Biochemist: The target is RNA polymerase subunit sigma-24 from Alphaproteobacteria, with this sequence: MPRASRLSESEKEDSLLAIDARNGSQSAFNRLMDKHYPAVMRYLSGHVQDIDQAYDIAQDTFVAVFRNLDRYDPQRPLLAWVFVIARNKARDHHRRRKALRWVGLDGERDDFVSDAPNPEEIASSASNLERAQGLLEALPEGLRTPLLLSVTDDLSLVQIGDIMGLSAKAVEVRIYRARKFLKEQYSE

The starting design is a 68-residue minibinder: MGSVKLEFYREDGRYYILLTFEYGDRTVYIFFSSEDGRTYRPGDKVFSDEEARFHARRAELAYLALAR

The two are predicted to dock like this:
């Protein structure tokens, strides 16, 4: 049999809630959304530069999940299917990239407060934040997605492959390449 | 080979979000501070609590990927 996945107790709960939601239970859908919204937002935070974009994509994701529940296979992990949708929505939003205003805002204004951190401490923290943000932005989506999914709770290489339409081995190779790229960029 | 720690705390009447990244023999800090727990800043940029947490989590993801 080509079906190799076993569902965890949490994933079995998801499948039952999804069936109930498909049959019209708003409360079942609200529970699914509340359960998985943090993981989706964590994933989206790696793809977009501001929280408003992340909220918009998350909303679009769960609206699409709700409207397409009849297409969900309850014998597969729901969260993996939700991530298929989230990835698609994030890719659609990619072309509306906002300018990185805060990347260009280093040292834009002095802090007036006398007990504020000294200029070197302020510049170091702000510079570190901008550098961390730039690392993810520099990755092509085909490398960024598997990397981000690999640091999201409870996804196997097989599950990431299902989301991306790749083998588990191809996912592993992409994660390796993404980390190598990040390490090179981080070291200059 | 590296480690990432994200902390939320209050000290001396101020609120802090602190990300610590240890990689090799270097330690990198990213911090947000707030007088009232509602608006945060690193440097001259001001963030709401939700924005500060979003950016801290985003930086955490980048550093987790580097840390392995």
């Amino acid at each position: 049999m080509p079906r190799a996945s076993r569902l965890s107790e949490s994933e079995k709960e998801d499948s039952l809630l999804a069936i109930d939601a498909r049959n019209g239970s708003q409360s079942a859908f609200n529970r699914l959304m509340d359960k998985h919204y943090p993981a989706v937002m964590r994933y989206l935070s790696g793809h977009v530069q501001d929280i408003d974009q992340a909220y918009d994509i998350a909303q679009d994701t769960f609206v699409a999940v709700f409207r397409n529940l009849d297409r969900y296979d309850p014998q597969r992990p729901l969260l993996a299917w939700v991530f298929v949708i989230a990835r698609n929505k994030a890719r659609d939003h990619h072309r509306r990239r906002k300018a990185l205003r805060w990347v260009g805002l280093d040292g834009e204004r002095d802090d007036f407060v006398s007990d504020a951190p000294n200029p070197e401490e302020i510049a170091s923290s702000a510079s570190n934040l901008e550098r961390a943000q730039g690392l993810l932005e520099a990755l092509p989506e085909g490398l960024r997605t598997p990397l981000l999914l690999s640091v999201t709770d409870d996804l196997s290489l097989v599950q990431i492959g299902d989301i991306m339409g790749l083998s588990a081995k191809a996912v592993e190779v992409r994660i390796y390449r993404a980390r190598k790229f990040l390490k090179e960029q981080y070291s200059e | 080979m590296g480690s990432v720690k994200l902390e939320f705390y209050r000290e001396d009447g101020r609120y802090y979000i602190l990300l610590t990244f240890e990689y090799g023999d270097r330690t990198v800090y990213i911090f947000f501070s707030s007088e009232d727990g509602r608006t945060y800043r690193p440097g001259d940029k001001v963030f709401s609590d939700e924005e500060a947490r979003f950016h801290a989590r985003r930086a955490e993801l980048a550093y987790l990927a580097l840390a392995r």

Where does it sit?

Structural biologist: Its strands and helix lie against a mostly helical site, including target Met41 to Tyr55, Ser125 to Val151, and Arg179 to Tyr186. All structures and binding effects here are computed estimates, untested by experiment.

Biochemist: Is the binder's F54K mutant predicted to bind less well than the start?

Structural biologist: Yes, far weaker binding is predicted. Phe54, on the binder's helix, rests against target Ser45, Asp50, Ile51 and Ala54. With lysine, no reliable binding arrangement emerges, plausibly because a flexible, charged side chain cannot replace the ring's packing.

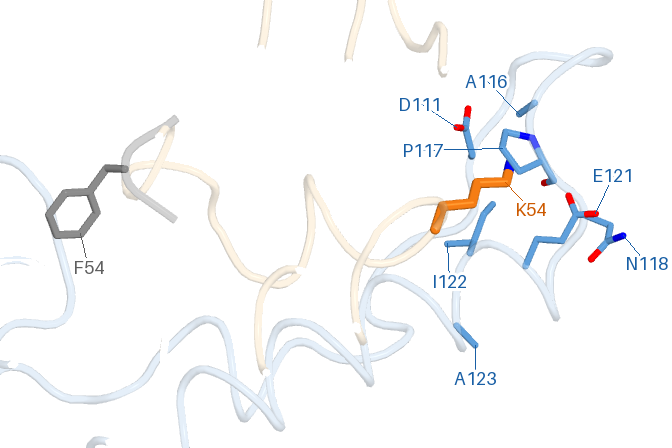
F54K overlaid on the parent's pose, with the old side chain gray, the new one orange, and target residues including Pro117, Glu121 and Ile122 blue. Only one of the repeated predictions is pictured each time, with dashes for its possible hydrogen bonds; only those that persist from model to model count as bonds in the text.

Biochemist: Does F31L/E50R/F54Y still hold onto the target as well?

Structural biologist: No, it is predicted to hold far less well. In the parent, strand residue Phe31 touches target Pro117 and Ser125, and helix residue Glu50 hydrogen-bonds to target Tyr55. The mutant cannot be placed confidently, so no single change takes the blame.

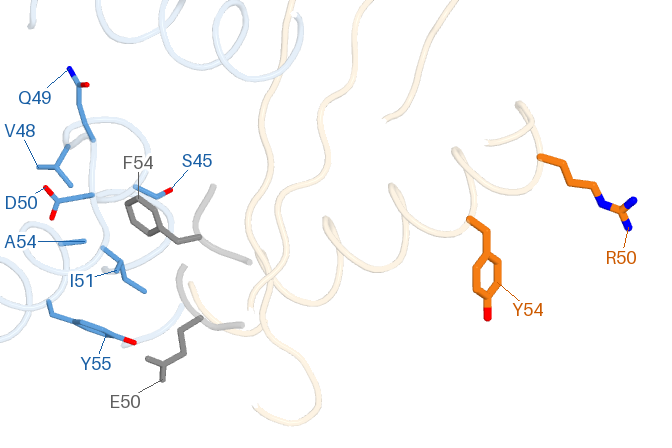
F54Y and E50R overlaid on the parent's pose, beside target Ser45, Ile51 and Tyr55.

Biochemist: Say we put in F31W/F54W/R58F. Gain, loss, or no real change?

Structural biologist: A large predicted loss, with no dependable placement. Binder Arg58 normally reaches from the helix to hydrogen-bond with the target backbone and form a salt bridge with target Glu137. Phenylalanine can do neither, and the tryptophans may also crowd the interface.

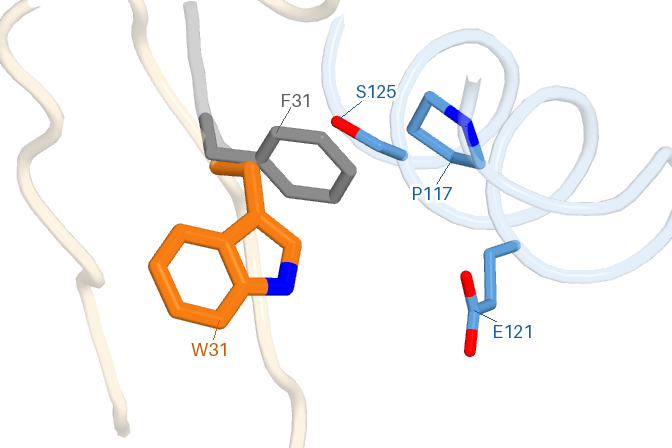
F31W overlaid on the parent's pose, with target Pro117, Glu121 and Ser125.

Biochemist: Is F21N expected to weaken binding?

Structural biologist: Yes, much weaker binding is expected. Phe21, on the binder's second strand, lies against target Tyr186. Small, polar asparagine probably cannot replace that aromatic contact, and the binder's position becomes uncertain.

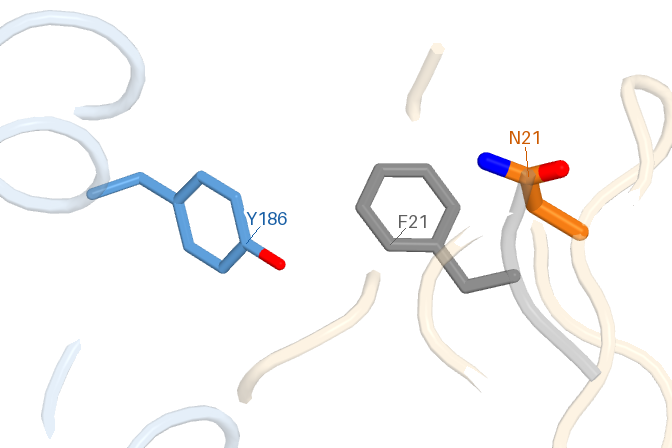
F21N overlaid on the parent's pose, beside target Tyr186.

Biochemist: Does Y29E hold on as well as the start?

Structural biologist: Yes, and even better in the prediction, so it becomes the parent. Either residue at this third-strand position makes a backbone hydrogen bond to target Asn128. Elsewhere, binder Arg41 and Val46 gain contacts with target Asp110, while binder Tyr63 loses its bond to Asn128. The benefit may be indirect.

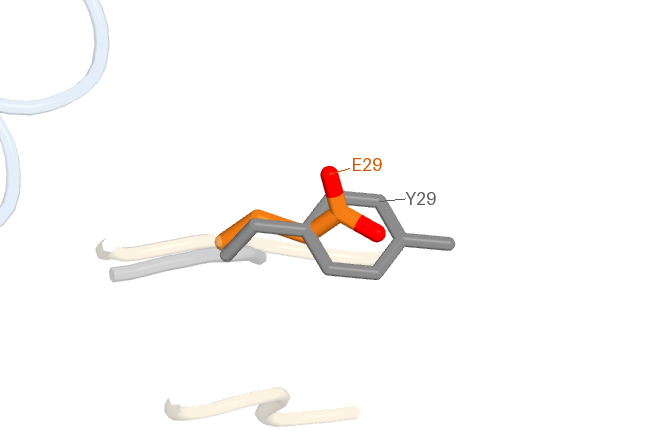
Y29E, with no target residue close enough to be drawn.

Biochemist: Suppose we add K45N/E50L/A59M. Gain, loss, or neither?

Structural biologist: A large computed loss, without a trustworthy complex. In the parent, Lys45 has no steady partner, Glu50 grazes target Ile51 and Tyr55, and Ala59 just reaches target Leu129 and Ala132. Methionine might be too bulky there, but these light contacts settle little.

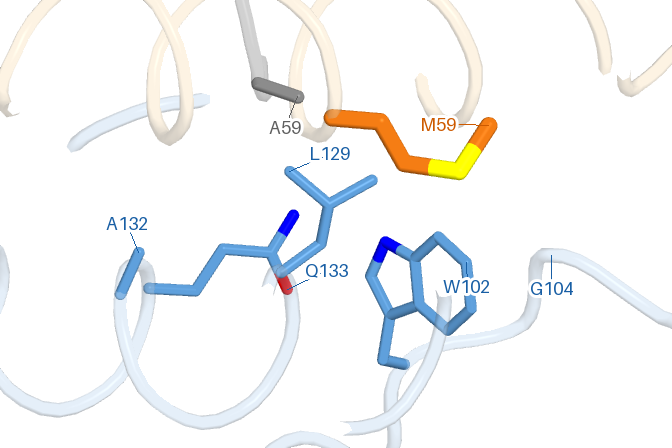
A59M with target residues including Leu129, Ala132 and Gln133.

Biochemist: Is weaker binding predicted for F31L alone?

Structural biologist: No, better binding is predicted, and the change is kept. Leucine retains the backbone hydrogen bond to target Ser125 but gives up the ring's packing against target Pro117, Glu121 and Ser125. Binder Pro42 now meets target Ser125 and Ala126, while the contacts with target Asp110 disappear. Perhaps the smaller side chain lets the sheet settle differently.

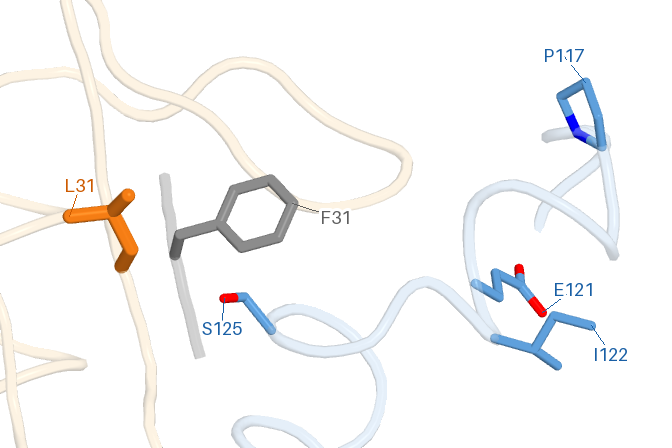
F31L with target Pro117, Glu121, Ile122 and Ser125.

Biochemist: Does P42I hold on as well as that parent?

Structural biologist: Yes, it is modelled to hold better still, and it carries forward. On the binder's fourth strand, isoleucine keeps proline's contacts and also reaches target Leu129, probably extending the hydrophobic packing. Binder His55 joins it against Leu129, and binder Lys45 gains a salt bridge to target Glu130.

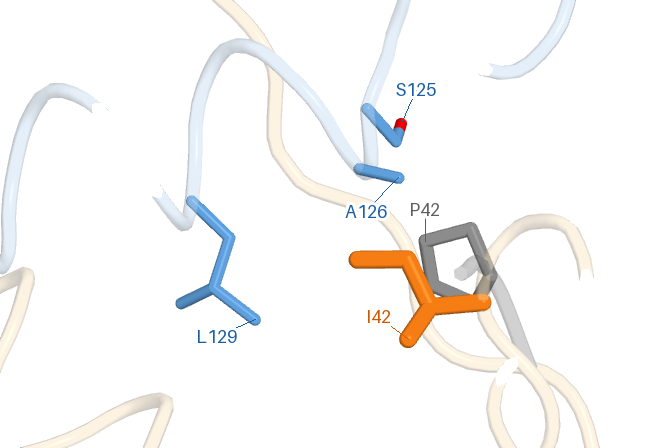
P42I with target Ser125, Ala126 and Leu129.

Biochemist: Say we introduce D44N/F47Y/L66Q. Which way does binding go?

Structural biologist: A predicted loss. Binder Leu66 nestles against target Leu182, Lys183 and Tyr186. Glutamine loses Lys183, and binder Phe21 parts from Tyr186, suggesting that this patch prefers nonpolar partners. However, binder Asn44 also lacks aspartate's hydrogen bond to target Ser114, and binder Tyr47 brushes target Leu129, so the cause is not isolated.

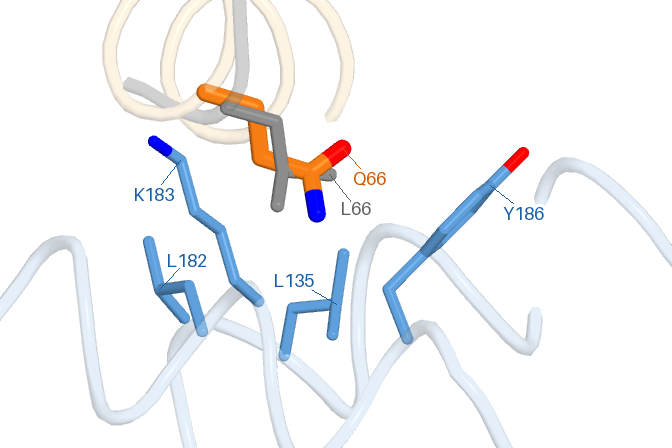
L66Q with target Leu135, Leu182, Lys183 and Tyr186.

Biochemist: Is E29N expected to bind less well?

Structural biologist: No, comparable binding is expected, and the parent keeps Glu29. The backbone bond to target Asn128 persists, and binder Arg41 regains its salt bridge to target Asp110 without evident benefit. Negative charge at position 29 therefore seems unnecessary.

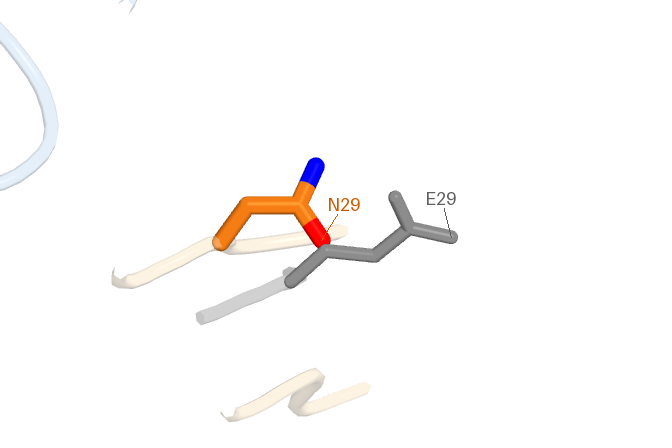
E29N, with no target residue near enough to be shown.

Biochemist: Does I30T/F54Y/R68W keep the parent's hold?

Structural biologist: Yes, its predicted hold is better, making it the new parent. Binder Tyr54 preserves the ring's contacts and adds packing and a hydrogen bond at target Val48, plausibly using its hydroxyl to reach the backbone. Binder Thr30 keeps target Leu129 but loses Asn128. At the binder's end, Trp68 leans on target Arg179, replacing arginine's bond to the backbone of target Ser150. Any of these changes could contribute.

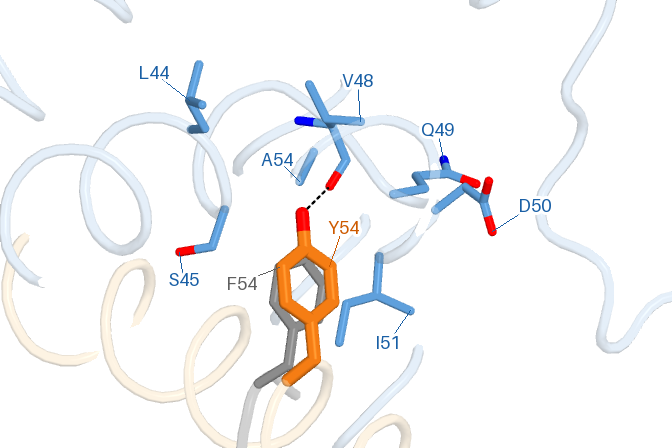
F54Y with target residues including Ser45, Val48, Ile51 and Ala54.

Biochemist: Say we engineer in I42N/Y54V/H55N. Gain, loss, or no real change?

Structural biologist: A large loss is predicted. Binder Val54 reaches only target Ile51, and binder Asn42 keeps only target Leu129. Binder Asn55 still hydrogen-bonds to target Gln133 but leaves Leu129. Packing thins in both regions, which probably explains the drop.

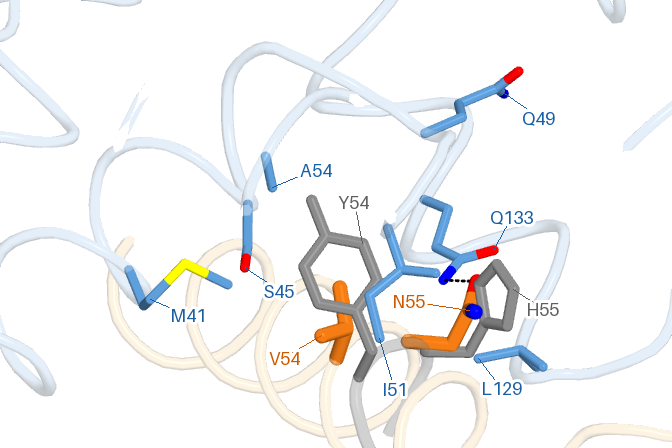
Y54V and H55N with target residues including Ile51, Leu129 and Gln133.

Biochemist: Is Y63V predicted to bind less well than the parent?

Structural biologist: Yes, weaker binding is predicted. Tyr63 on the binder's helix covers target Ala132, which valine scarcely reaches, and binder His55 loses contact with target Leu129. Valine seems too short to span the gap.

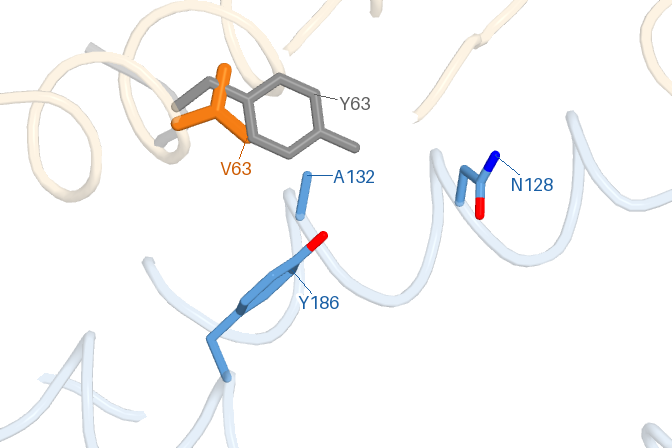
Y63V with target Asn128, Ala132 and Tyr186.

Biochemist: Does Y54M/L61M/A65V hold on as well?

Structural biologist: No, its computed hold is far weaker. Binder Met54 loses target Val48 and Asp50, and binder His55 loses its backbone bond to target Gln133. Yet binder Met61 adds target Leu148 and Val151, and binder Val65 adds target Arg179 and Leu182. More contacts need not mean a better fit: the missing ring may matter more, or the added bulk may displace the helix.

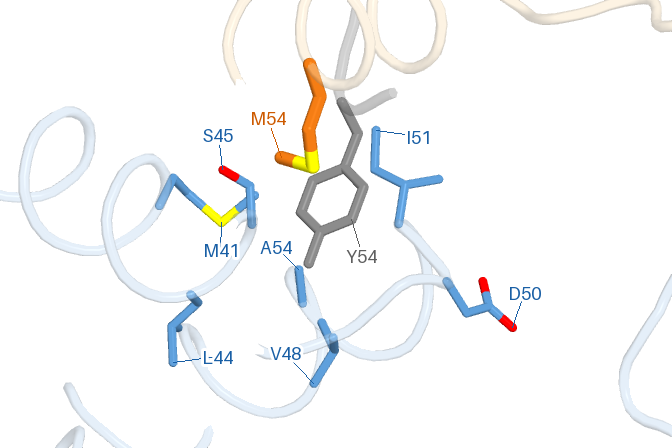
Y54M with target residues including Ser45, Val48, Asp50 and Ile51.

Biochemist: Suppose we make D44N by itself. Gain, loss, or neither?

Structural biologist: No real change is predicted, so the parent stays. Neither residue in this binder loop has a steady target contact. That points toward the other changes in D44N/F47Y/L66Q, though only tentatively, since Asp44 does make a hydrogen bond in that earlier parent.

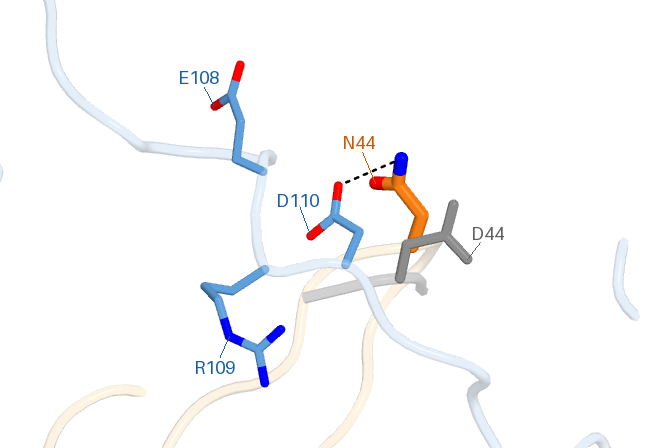
D44N with target Glu108, Arg109 and Asp110.

Biochemist: Is R58V expected to weaken binding?

Structural biologist: Yes, weaker binding is expected. Valine still touches target Ser45 and Gln133, but loses the hydrogen bonds to the target backbone at Ser45 and Val48 and the salt bridge to target Glu137. Arginine's length and charge apparently help it link these two parts of the site.

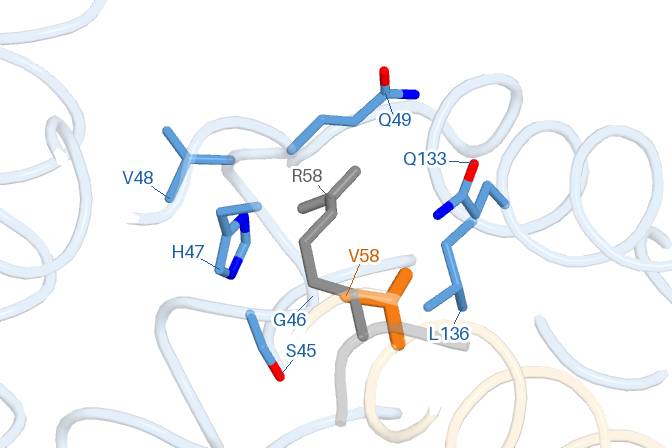
R58V with target residues including Ser45, Val48, Gln49 and Gln133.

Biochemist: Which design ranks best overall?

Structural biologist: The Y29E/I30T/F31L/P42I/F54Y/R68W mutant, with a confidently modelled interface and far better predicted binding than the start: MGSVKLEFYREDGRYYILLTFEYGDRTVETLFSSEDGRTYRIGDKVFSDEEARYHARRAELAYLALAW

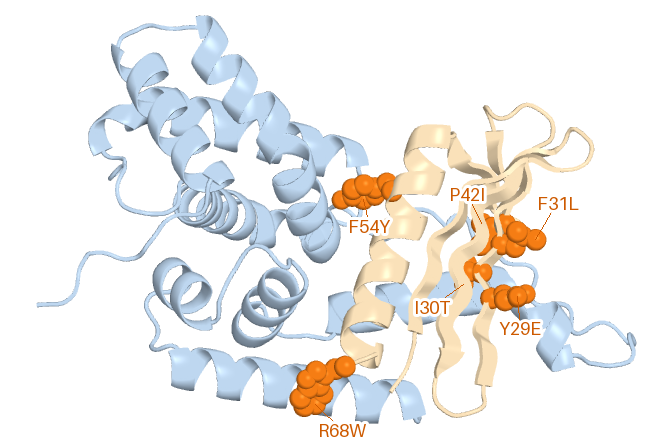
The whole final complex, with the target pale blue, the binder pale orange, and side chains that differ from the start as orange spheres.

Biochemist: So what does this target want from a binder?

Structural biologist: On the binder's helix, the predictions favor tyrosine or phenylalanine at 54 against target Ser45 to Ala54, arginine at 58 to reach the target backbone and Glu137, and tyrosine at 63 over target Ala132. They also favor nonpolar partners for target Tyr186, supplied by binder Phe21 and probably Leu66.

On the binder's sheet, they favor isoleucine at 42 against target Leu129, leucine over phenylalanine at 31, and glutamate or asparagine at 29, with backbone bonds to target Ser125 and Asn128 intact. They argue against lysine at 54, asparagine at 21, and valine at 58 or 63. Replacing binder Glu50, or putting tryptophan, valine or methionine at 54, also looks risky, though that evidence comes only from combined changes.